Interviewer: The target is an slr1659 superfamily regulator from Cyanophyceae.

Target sequence: MKSDIVGEDYRILYDEQGNTVAFYGELSLSGSKDYEPIKQLLEEATSEELEQFTLDLKELYFLNSSGISMLSKFVIGMRKSDTQLIVIGSEEIPWQKKSLSNLQKFLPSLQLVMEASEETS

Starting minibinder sequence: SSSLSEDEIEQLILMIEVFAQFIKIQYELYKESGNDDAYEFLIEQMKNFEKDLAEWFEELKKNSQN

Predicted starting complex, target first:
Amino acid sequence: MKSDIVGEDYRILYDEQGNTVAFYGELSLSGSKDYEPIKQLLEEATSEELEQFTLDLKELYFLNSSGISMLSKFVIGMRKSDTQLIVIGSEEIPWQKKSLSNLQKFLPSLQLVMEASEETS
Amino acid sequence: SSSLSEDEIEQLILMIEVFAQFIKIQYELYKESGNDDAYEFLIEQMKNFEKDLAEWFEELKKNSQN
């Protein structure tokens, strides 16, 4: 199954072999209805019971409020599954550290991995 | 309505918390990018959030009634 979603300023790529969906670019869709295809992709990617699933956000530089709402709904939906949800984010993207850590309130088992930029040089 | 559980209400309240933090960050980024229409930006975000929250509330009600 191939379900990549490509828009003008964003890409969402599904790596079925790695059980990973990766978001790239800037997501600013008008409302929750426009996000439904993306939410559907995430739900289809996790529709079978997996040991783990990775949501890779480290290249998602902008996300609007309807986008965070969509992610929140997806994370809540994962409560029904034994799948280990791994979220990868970037320390360099200011919206992610606080917003992604708040997702753990919906799903305490969520593993958040924040990638740092360079070390001191 | 009497159809939402305490857990479902808590989910909606947590969404409000996530939204508020998220919009605070987005507003700071909006200012830094040189945009000066912050009022219109914030109003648009609030309109979208109100619609999204209302839709989620209705989804929770529909699932609870079954």
């Amino acid at each position: 199954m191939k379900s990549d979603i490509v828009g003008e300023d964003y890409r969402i790529l599904y790596d079925e072999q790695g059980n990973t969906v990766a978001f790239y670019g800037e997501l600013s869709l008008s409302g929750s209805k426009d996000y439904e295809p993306i939410k559907q992709l995430l739900e289809e990617a996790t529709s079978e019971e997996l040991e783990q699933f990775t949501l890779d956000l480290k290249e998602l530089y902008f996300l609007n409020s309807s986008g965070i709402s969509m992610l929140s709904k997806f994370v809540i939906g994962m409560r029904k599954s034994d799948t280990q949800l791994i979220v990868i984010g970037s320390e360099e993207i200011p919206w992610q550290k606080k917003s992604l850590s708040n997702l753990q309130k919906f799903l305490p088992s969520l593993q958040l991995v924040m990638e740092a930029s360079e070390e001191t040089s | 309505s009497s159809s939402l559980s305490e857990d479902e209400i808590e989910q909606l309240i947590l969404m409000i918390e996530v939204f508020a933090q998220f919009i605070k960050i987005q507003y700071e980024l909006y200012k830094e990018s040189g945009n000066d229409d912050a009022y219109e930006f914030l109003i648009e975000q609030m309109k979208n959030f109100e619609k999204d929250l209302a839709e989620w509330f209705e989804e929770l009600k529909k699932n609870s009634q079954n």

Every structure and binding effect here is a computed prediction, plausible perhaps, but not measured.

The first swap is aspartate 7 to glycine, in the binder's first helix. Asp7 forms a salt bridge with the target's Arg79. Would this strengthen the grip?

Designer: No, the predicted grip weakens, and the variant has no reliable bound pose. Glycine cannot pair with arginine and may also loosen the helix. Asp7 stays.

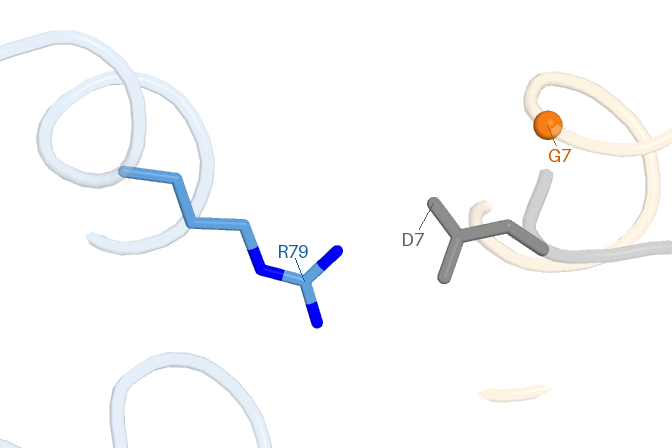
Aspartate 7 to glycine near Arg79, with the old side chain gray, the new one orange and target residues blue. Only one of the repeated predictions is pictured each time, with dashes for its possible hydrogen bonds; the description keeps to bonds found in a majority of the models.

Interviewer: Gln21, in the same helix, hydrogen-bonds to the target's Asn102. With glutamine 21 to histidine, is binding tightened or loosened?

Designer: Seemingly neither, in the prediction. Histidine only grazes Asn102, so that hydrogen bond probably contributes little. The parent sequence, meaning the best design so far, keeps Gln21.

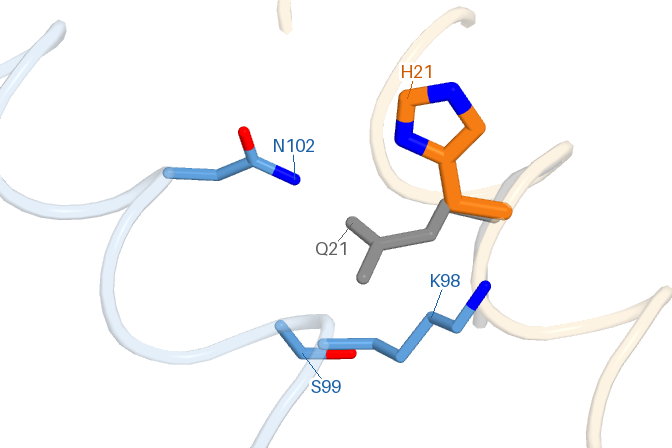
Glutamine 21 to histidine, with the target's Lys98, Ser99 and Asn102.

Interviewer: In the second helix, Glu59 just brushes the target's Lys73. Would glutamate 59 to glutamine mature affinity?

Designer: No, predicted affinity stays flat. Gln59 makes no lasting contact. Elsewhere, the binder's Phe41 and Gln45 settle against the target's Phe62 and Ser65, while its Asp52 stops packing against Ser66. The charge seems dispensable here, but the swap is not adopted.

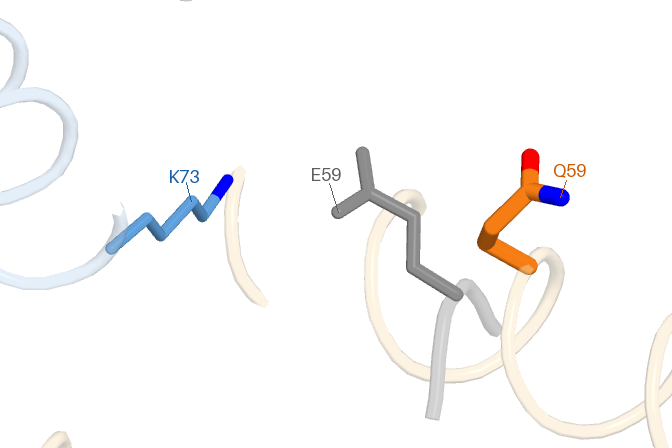
Glutamate 59 to glutamine, with the target's Lys73.

Interviewer: Ile25, in the first helix, rests against the target's Trp95 and Lys98. Would isoleucine 25 to proline help or hurt?

Designer: It is predicted to hurt, and no dependable pose emerges. Proline lacks the backbone hydrogen a helix needs, so it probably distorts the helix as well as removing a hydrophobic contact. Ile25 remains.

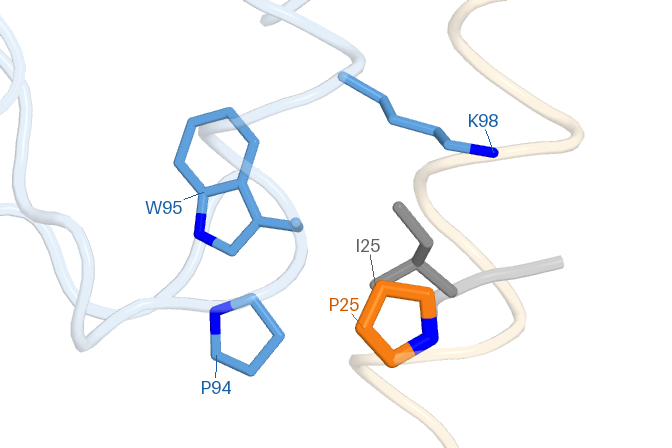
Isoleucine 25 to proline, with the target's Pro94, Trp95 and Lys98.

Interviewer: Trp56, in the second helix, lies against the target's Lys73 and Ile76. Is tryptophan 56 to isoleucine affinity-enhancing, affinity-reducing or neutral?

Designer: Affinity-reducing, by the prediction, and the binder's placement becomes uncertain. A short, branched side chain probably cannot cover those residues as a flat ring does. The swap is dropped.

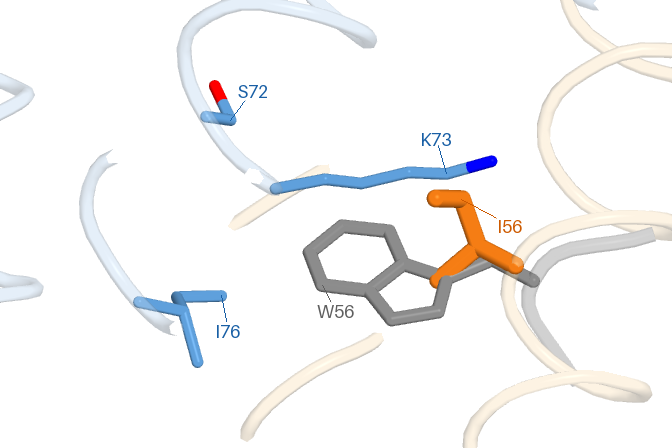
Tryptophan 56 to isoleucine, overlaid on the parent's pose, with the target's Ser72, Lys73 and Ile76.

Interviewer: Phe22, in the first helix, nestles among the target's Leu63, Asn64, Ser65, Ile68 and Trp95. Would phenylalanine 22 to histidine strengthen the grip?

Designer: Yes, it strengthens predicted binding. His22 still fits against Leu63, Ile68 and Trp95, now reaches Ser99, and hydrogen-bonds to both Ser99 and the Leu63 backbone. The binder's Phe41 also meets the target's Phe62, and its Gln45 backbone bonds to Ser65, though Asp52 loses its packing against Ser66. This partly polar pocket seems to prefer a ring that can hydrogen-bond. The variant becomes the parent sequence.

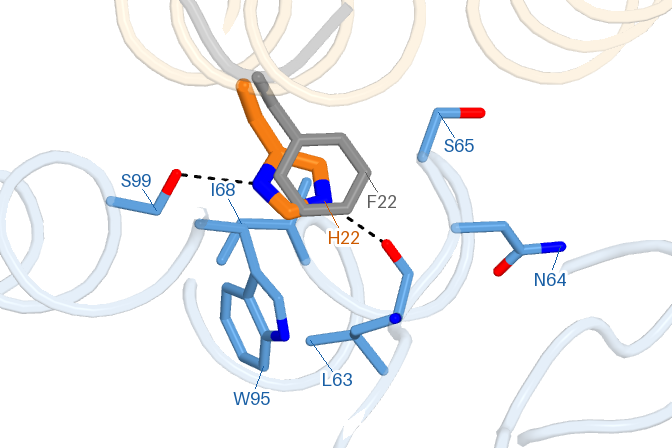
Phenylalanine 22 to histidine, with the target's Leu63, Asn64, Ser65, Ile68, Trp95 and Ser99.

Interviewer: One turn along, Gln26 leans on the target's Phe62 and hydrogen-bonds to the Leu63 backbone. With glutamine 26 to leucine, is binding tightened or loosened?

Designer: Loosened, by the look of the prediction. Leucine touches Phe62 and Asn64 but cannot make the hydrogen bond, and the binder's His22 stops packing against Leu63. The amide probably helps anchor this target loop. Gln26 stays.

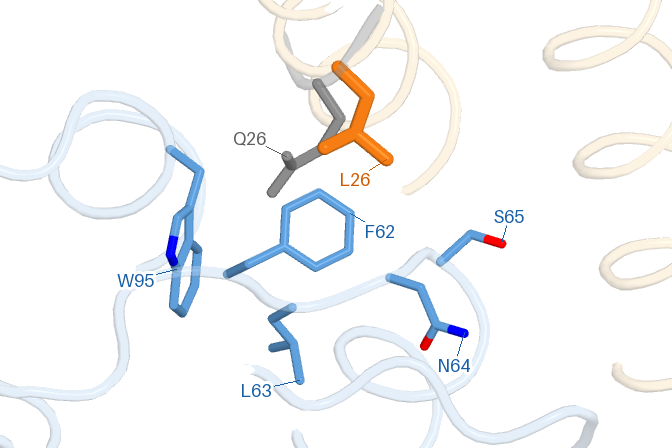
Glutamine 26 to leucine, with the target's Phe62, Leu63, Asn64, Ser65 and Trp95.

Interviewer: The next variant combines glutamine 11 to glutamate with histidine 22 to arginine. Gln11, in the first helix, touches the target's Ile76, and His22 occupies the pocket between Leu63 and Ser99. Would the pair mature affinity?

Designer: No, predicted affinity erodes sharply, with no trustworthy pose. Arginine may be too long and too charged for the pocket, and glutamate may sit poorly beside hydrophobic Ile76. Their effects cannot be separated, and neither is kept.

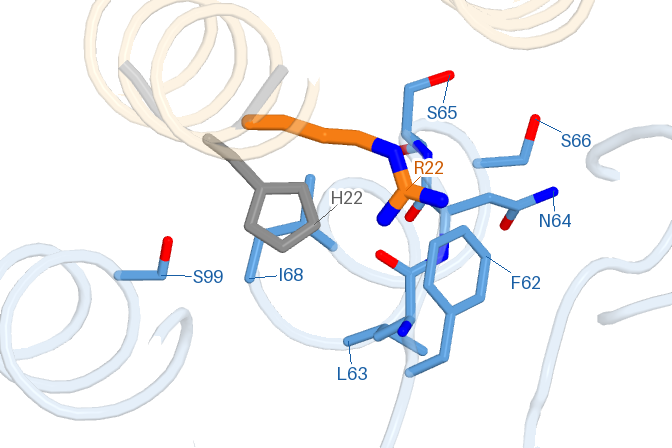
Histidine 22 to arginine, overlaid on the parent's pose, with target residues including Leu63, Ile68 and Ser99.

Interviewer: Now take glutamate 17 to isoleucine with asparagine 48 to alanine. Glu17, in the first helix, only skims the target's Lys105 in this parent. Asn48, in the second, hydrogen-bonds to the backbone of the target's Ser30. Help or hurt?

Designer: Help, according to the prediction. Ile17 has no stable target contact, and Ala48 sits lightly by Ser30, Ser65 and Ser66, so the contacts don't explain the gain. Alanine may favor the helix or allow a closer approach, but this variant cannot assign credit. Both swaps enter the parent sequence.

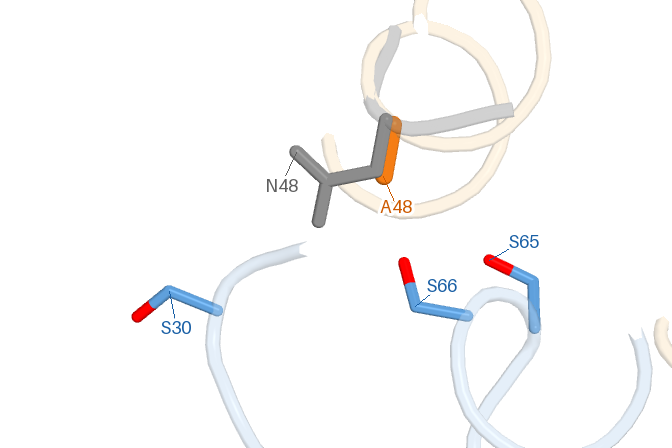
Asparagine 48 to alanine, with the target's Ser30, Ser65 and Ser66.

Interviewer: Leu14, in the first helix, sits against the target's Lys105 and Phe106. How would you classify leucine 14 to lysine?

Designer: As affinity-reducing, in the prediction. Lys14 keeps both contacts and even adds a hydrogen bond to the Lys105 backbone. That probably fails to repay placing a positive charge beside another lysine and a hydrophobic ring. Leu14 is retained.

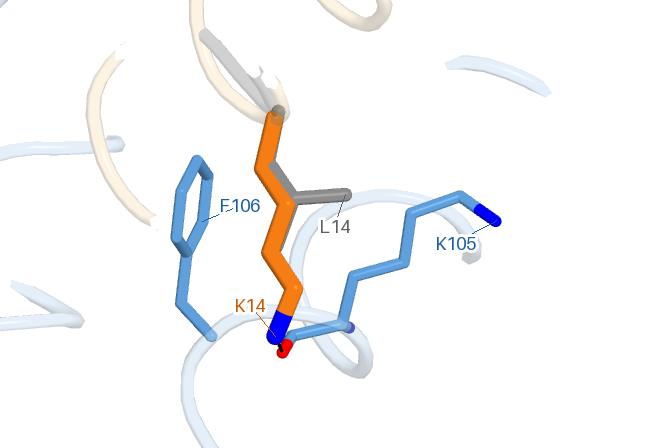
Leucine 14 to lysine, with the target's Lys105 and Phe106.

Interviewer: Glu59 still only brushes the target's Lys73. Would glutamate 59 to glycine strengthen the grip?

Designer: No, the predicted grip is far weaker. Gly59 has no persistent contact, and the binder's Gln26 loses a contact it has in this parent with the target's Trp95. Since glutamine is tolerated here, lost charge is an unlikely explanation. Glycine more probably destabilizes the second helix. Glu59 stays.

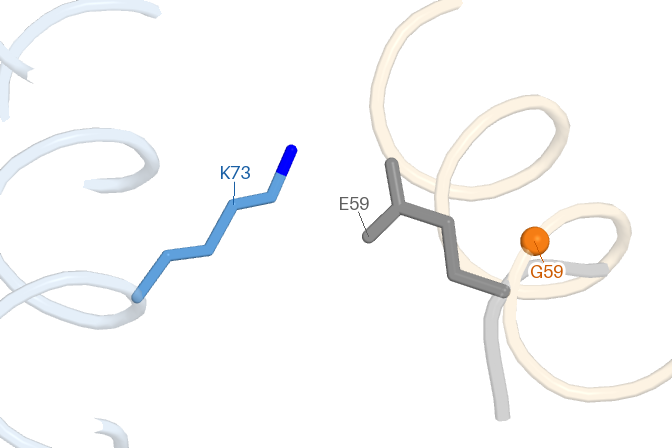
Glutamate 59 to glycine, with the target's Lys73.

Interviewer: Consider isoleucine 25 to threonine with phenylalanine 49 to leucine. Ile25 contacts the target's Trp95 and Lys98, while Phe49, in the second helix, grazes Ser65 and Ser69. Tightened or loosened?

Designer: Loosened, going by the prediction. Thr25 keeps Trp95 but loses Lys98, and Leu49 only grazes Ser65. The binder's Phe19 shifts from Ser65 to the target's Ile68 and Ser69. Either smaller side chain could be responsible, and both swaps are dropped.

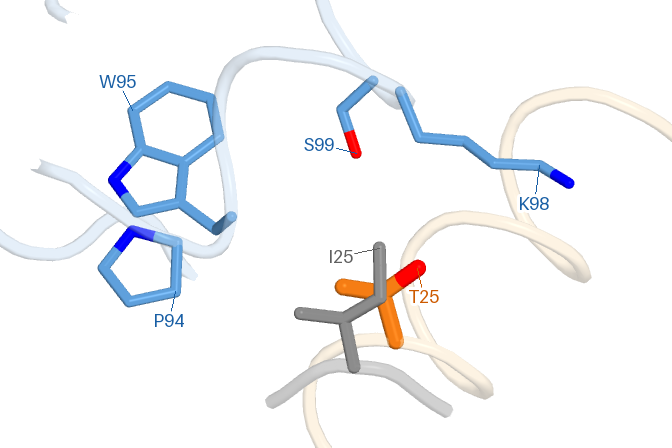
Isoleucine 25 to threonine, with the target's Pro94, Trp95, Lys98 and Ser99.

Interviewer: Phe41, in the second helix, rests on the target's Phe62. Would phenylalanine 41 to leucine mature affinity?

Designer: No, it erodes predicted affinity. Leu41 holds no steady contact with the target, and the binder's Gln26 loses Trp95. Reaching Phe62 seems to take the longer aromatic side chain, so Phe41 remains.

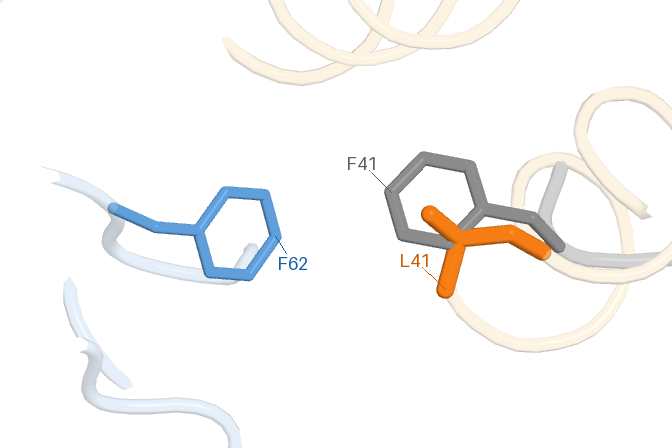
Phenylalanine 41 to leucine, with the target's Phe62.

Interviewer: Phe49 has only its light contact with the target's Ser65 and Ser69. Would phenylalanine 49 to isoleucine alone help or hurt?

Designer: Hurt, the prediction says. Ile49 does pack against Ser65, and the binder's Phe19 gains the target's Ile68 and Ser69, but Gln26 loses Trp95. Phe19 moves with both replacements at 49, suggesting that Phe49 supports the binder's own packing. It stays.

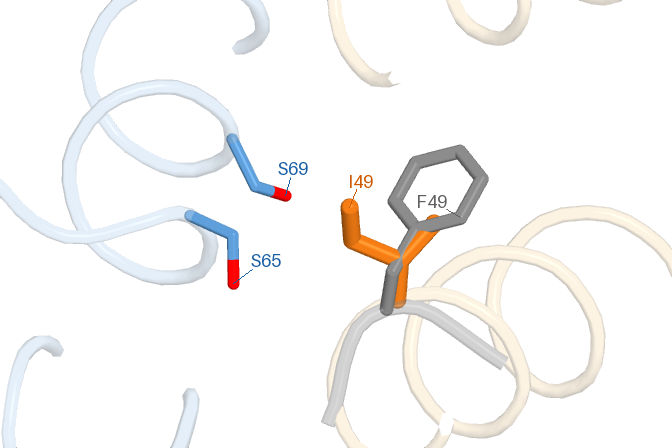
Phenylalanine 49 to isoleucine, with the target's Ser65 and Ser69.

Interviewer: Leu29, in the first helix, touches the target's Pro94. How would you classify leucine 29 to methionine?

Designer: Neutral for predicted affinity. Methionine makes the same contact, so either hydrophobic side chain seems adequate. The parent sequence keeps leucine.

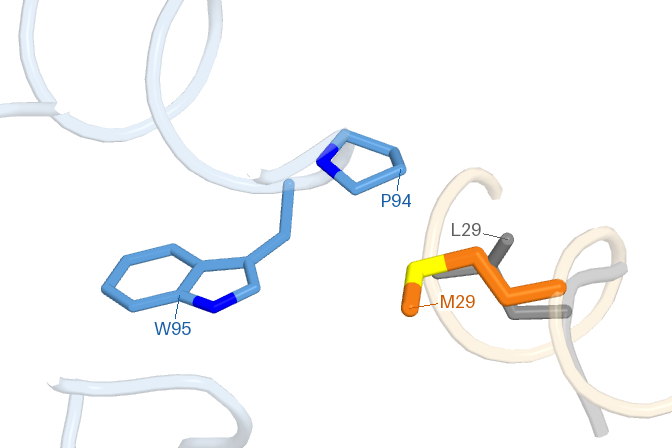
Leucine 29 to methionine, with the target's Pro94 and Trp95.

Interviewer: Trp56 still covers the target's Lys73 and Ile76. Would tryptophan 56 to phenylalanine strengthen the grip?

Designer: Yes, binding is predicted to strengthen. Phe56 keeps both contacts, and the binder's Glu59 now forms a salt bridge with Lys73. Given the isoleucine result, the site seems to want a ring, and a smaller one may leave room for the charges to pair. This becomes the parent sequence.

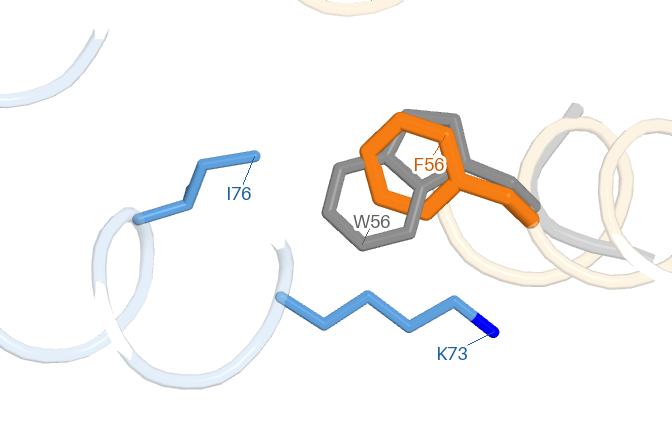
Tryptophan 56 to phenylalanine, with the target's Lys73 and Ile76.

Interviewer: Met15, in the first helix, lies on the target's Ser69 and Ser72. With methionine 15 to phenylalanine, is binding tightened or loosened?

Designer: Tightened, as modelled. Phe15 keeps both serines and extends to Lys73. The binder's Asp52 gains contact with Ser69, while its Gln11 leaves Ile76. A broad, rigid ring probably covers this stretch of target helix better. Phe15 is carried forward.

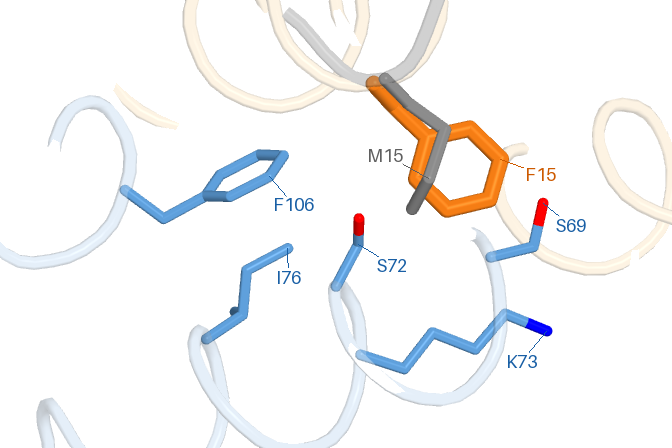
Methionine 15 to phenylalanine, with the target's Ser69, Ser72, Lys73, Ile76 and Phe106.

Interviewer: In this parent, Gln26 touches the target's Phe62 and Trp95 and bonds to the Leu63 backbone. Would glutamine 26 to leucine mature affinity here?

Designer: No, predicted affinity erodes again. Leu26 touches Phe62 and Asn64, without the hydrogen bond. The binder's His22 and Asp52 lose their packing against the target's Leu63 and Ser66, and the Gln45 backbone loses its bond to Ser65. The repeat supports an anchoring role for Gln26, which stays.

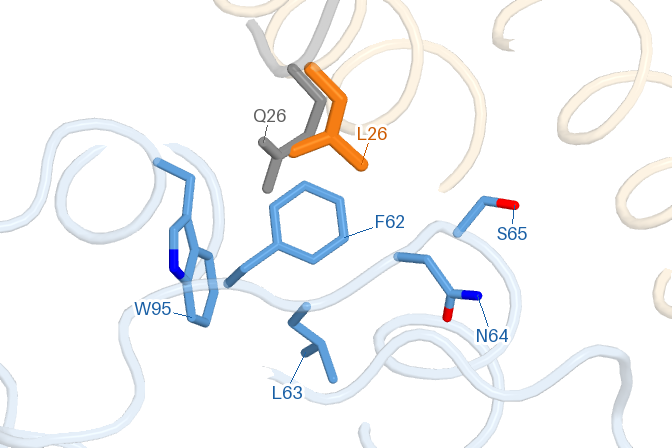
Glutamine 26 to leucine, with the target's Phe62, Leu63, Asn64, Ser65 and Trp95.

Interviewer: Ile17 has no stable contact with the target. Would isoleucine 17 to glutamate, restoring the original residue, help or hurt?

Designer: Neither, really, in the prediction. Glu17 forms a salt bridge with the target's Lys105, but perhaps one too exposed to water to matter. This hints that Ala48 supplied the earlier paired gain, although the surrounding sequence has since changed. Ile17 stays.

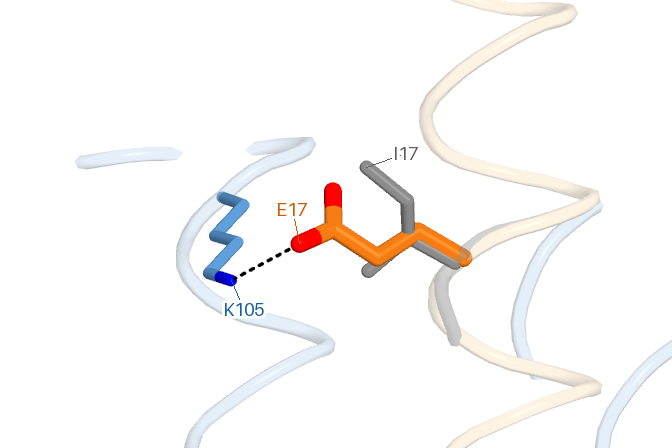
Isoleucine 17 to glutamate, with the target's Lys105.

Interviewer: Which design comes out best overall?

Designer: The current parent sequence, carrying Phe15, Ile17, His22, Ala48 and Phe56. It is predicted to bind far better than the starting design, with a confidently modelled interface.

Final sequence: SSSLSEDEIEQLILFIIVFAQHIKIQYELYKESGNDDAYEFLIEQMKAFEKDLAEFFEELKKNSQN

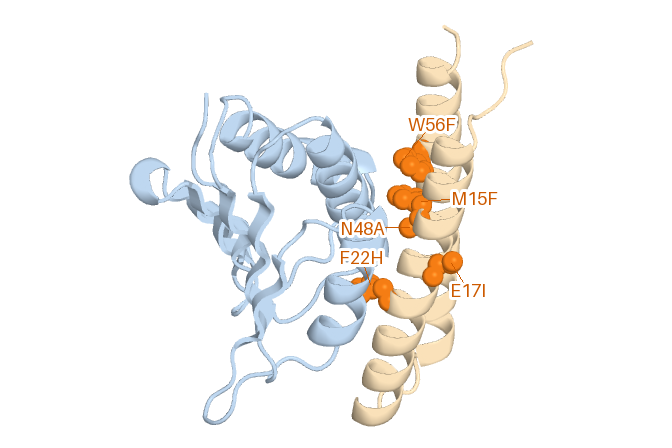
The whole final complex, with the target pale blue, the binder pale orange and side chains that differ from the start as orange spheres.

Interviewer: What does this target want from a binder?

Designer: The predictions favor compact rings and well-placed hydrogen bonds. His22 fills the pocket by the target's Leu63, Ile68, Trp95 and Ser99, and the amide of Gln26 holds the Leu63 backbone beside it. Phenylalanine suits binder positions 15 and 56, along the target helix from Ser69 to Ile76, and position 41, against Phe62. Hydrophobic side chains suit position 14, by Phe106, and position 25, by Trp95, while an acid at 7 pairs with Arg79. Phe49 seems to give internal support, and alanine looks favorable at 48.

The binder's Val18, Phe19, Gln45, Asp52 and Glu55 also contact the target, but no variant tests them. Positions 17, 21 and 29 tolerate the alternatives tried.

The predictions argue against glycine or proline in the helices, even where target contact is slight. They also disfavor lysine at 14, leucine at 26, aliphatic replacements for the rings at 41, 49 and 56, and possibly arginine at 22. An added hydrogen bond or salt bridge does not by itself improve predicted binding, so favor side chains that suit their whole surroundings.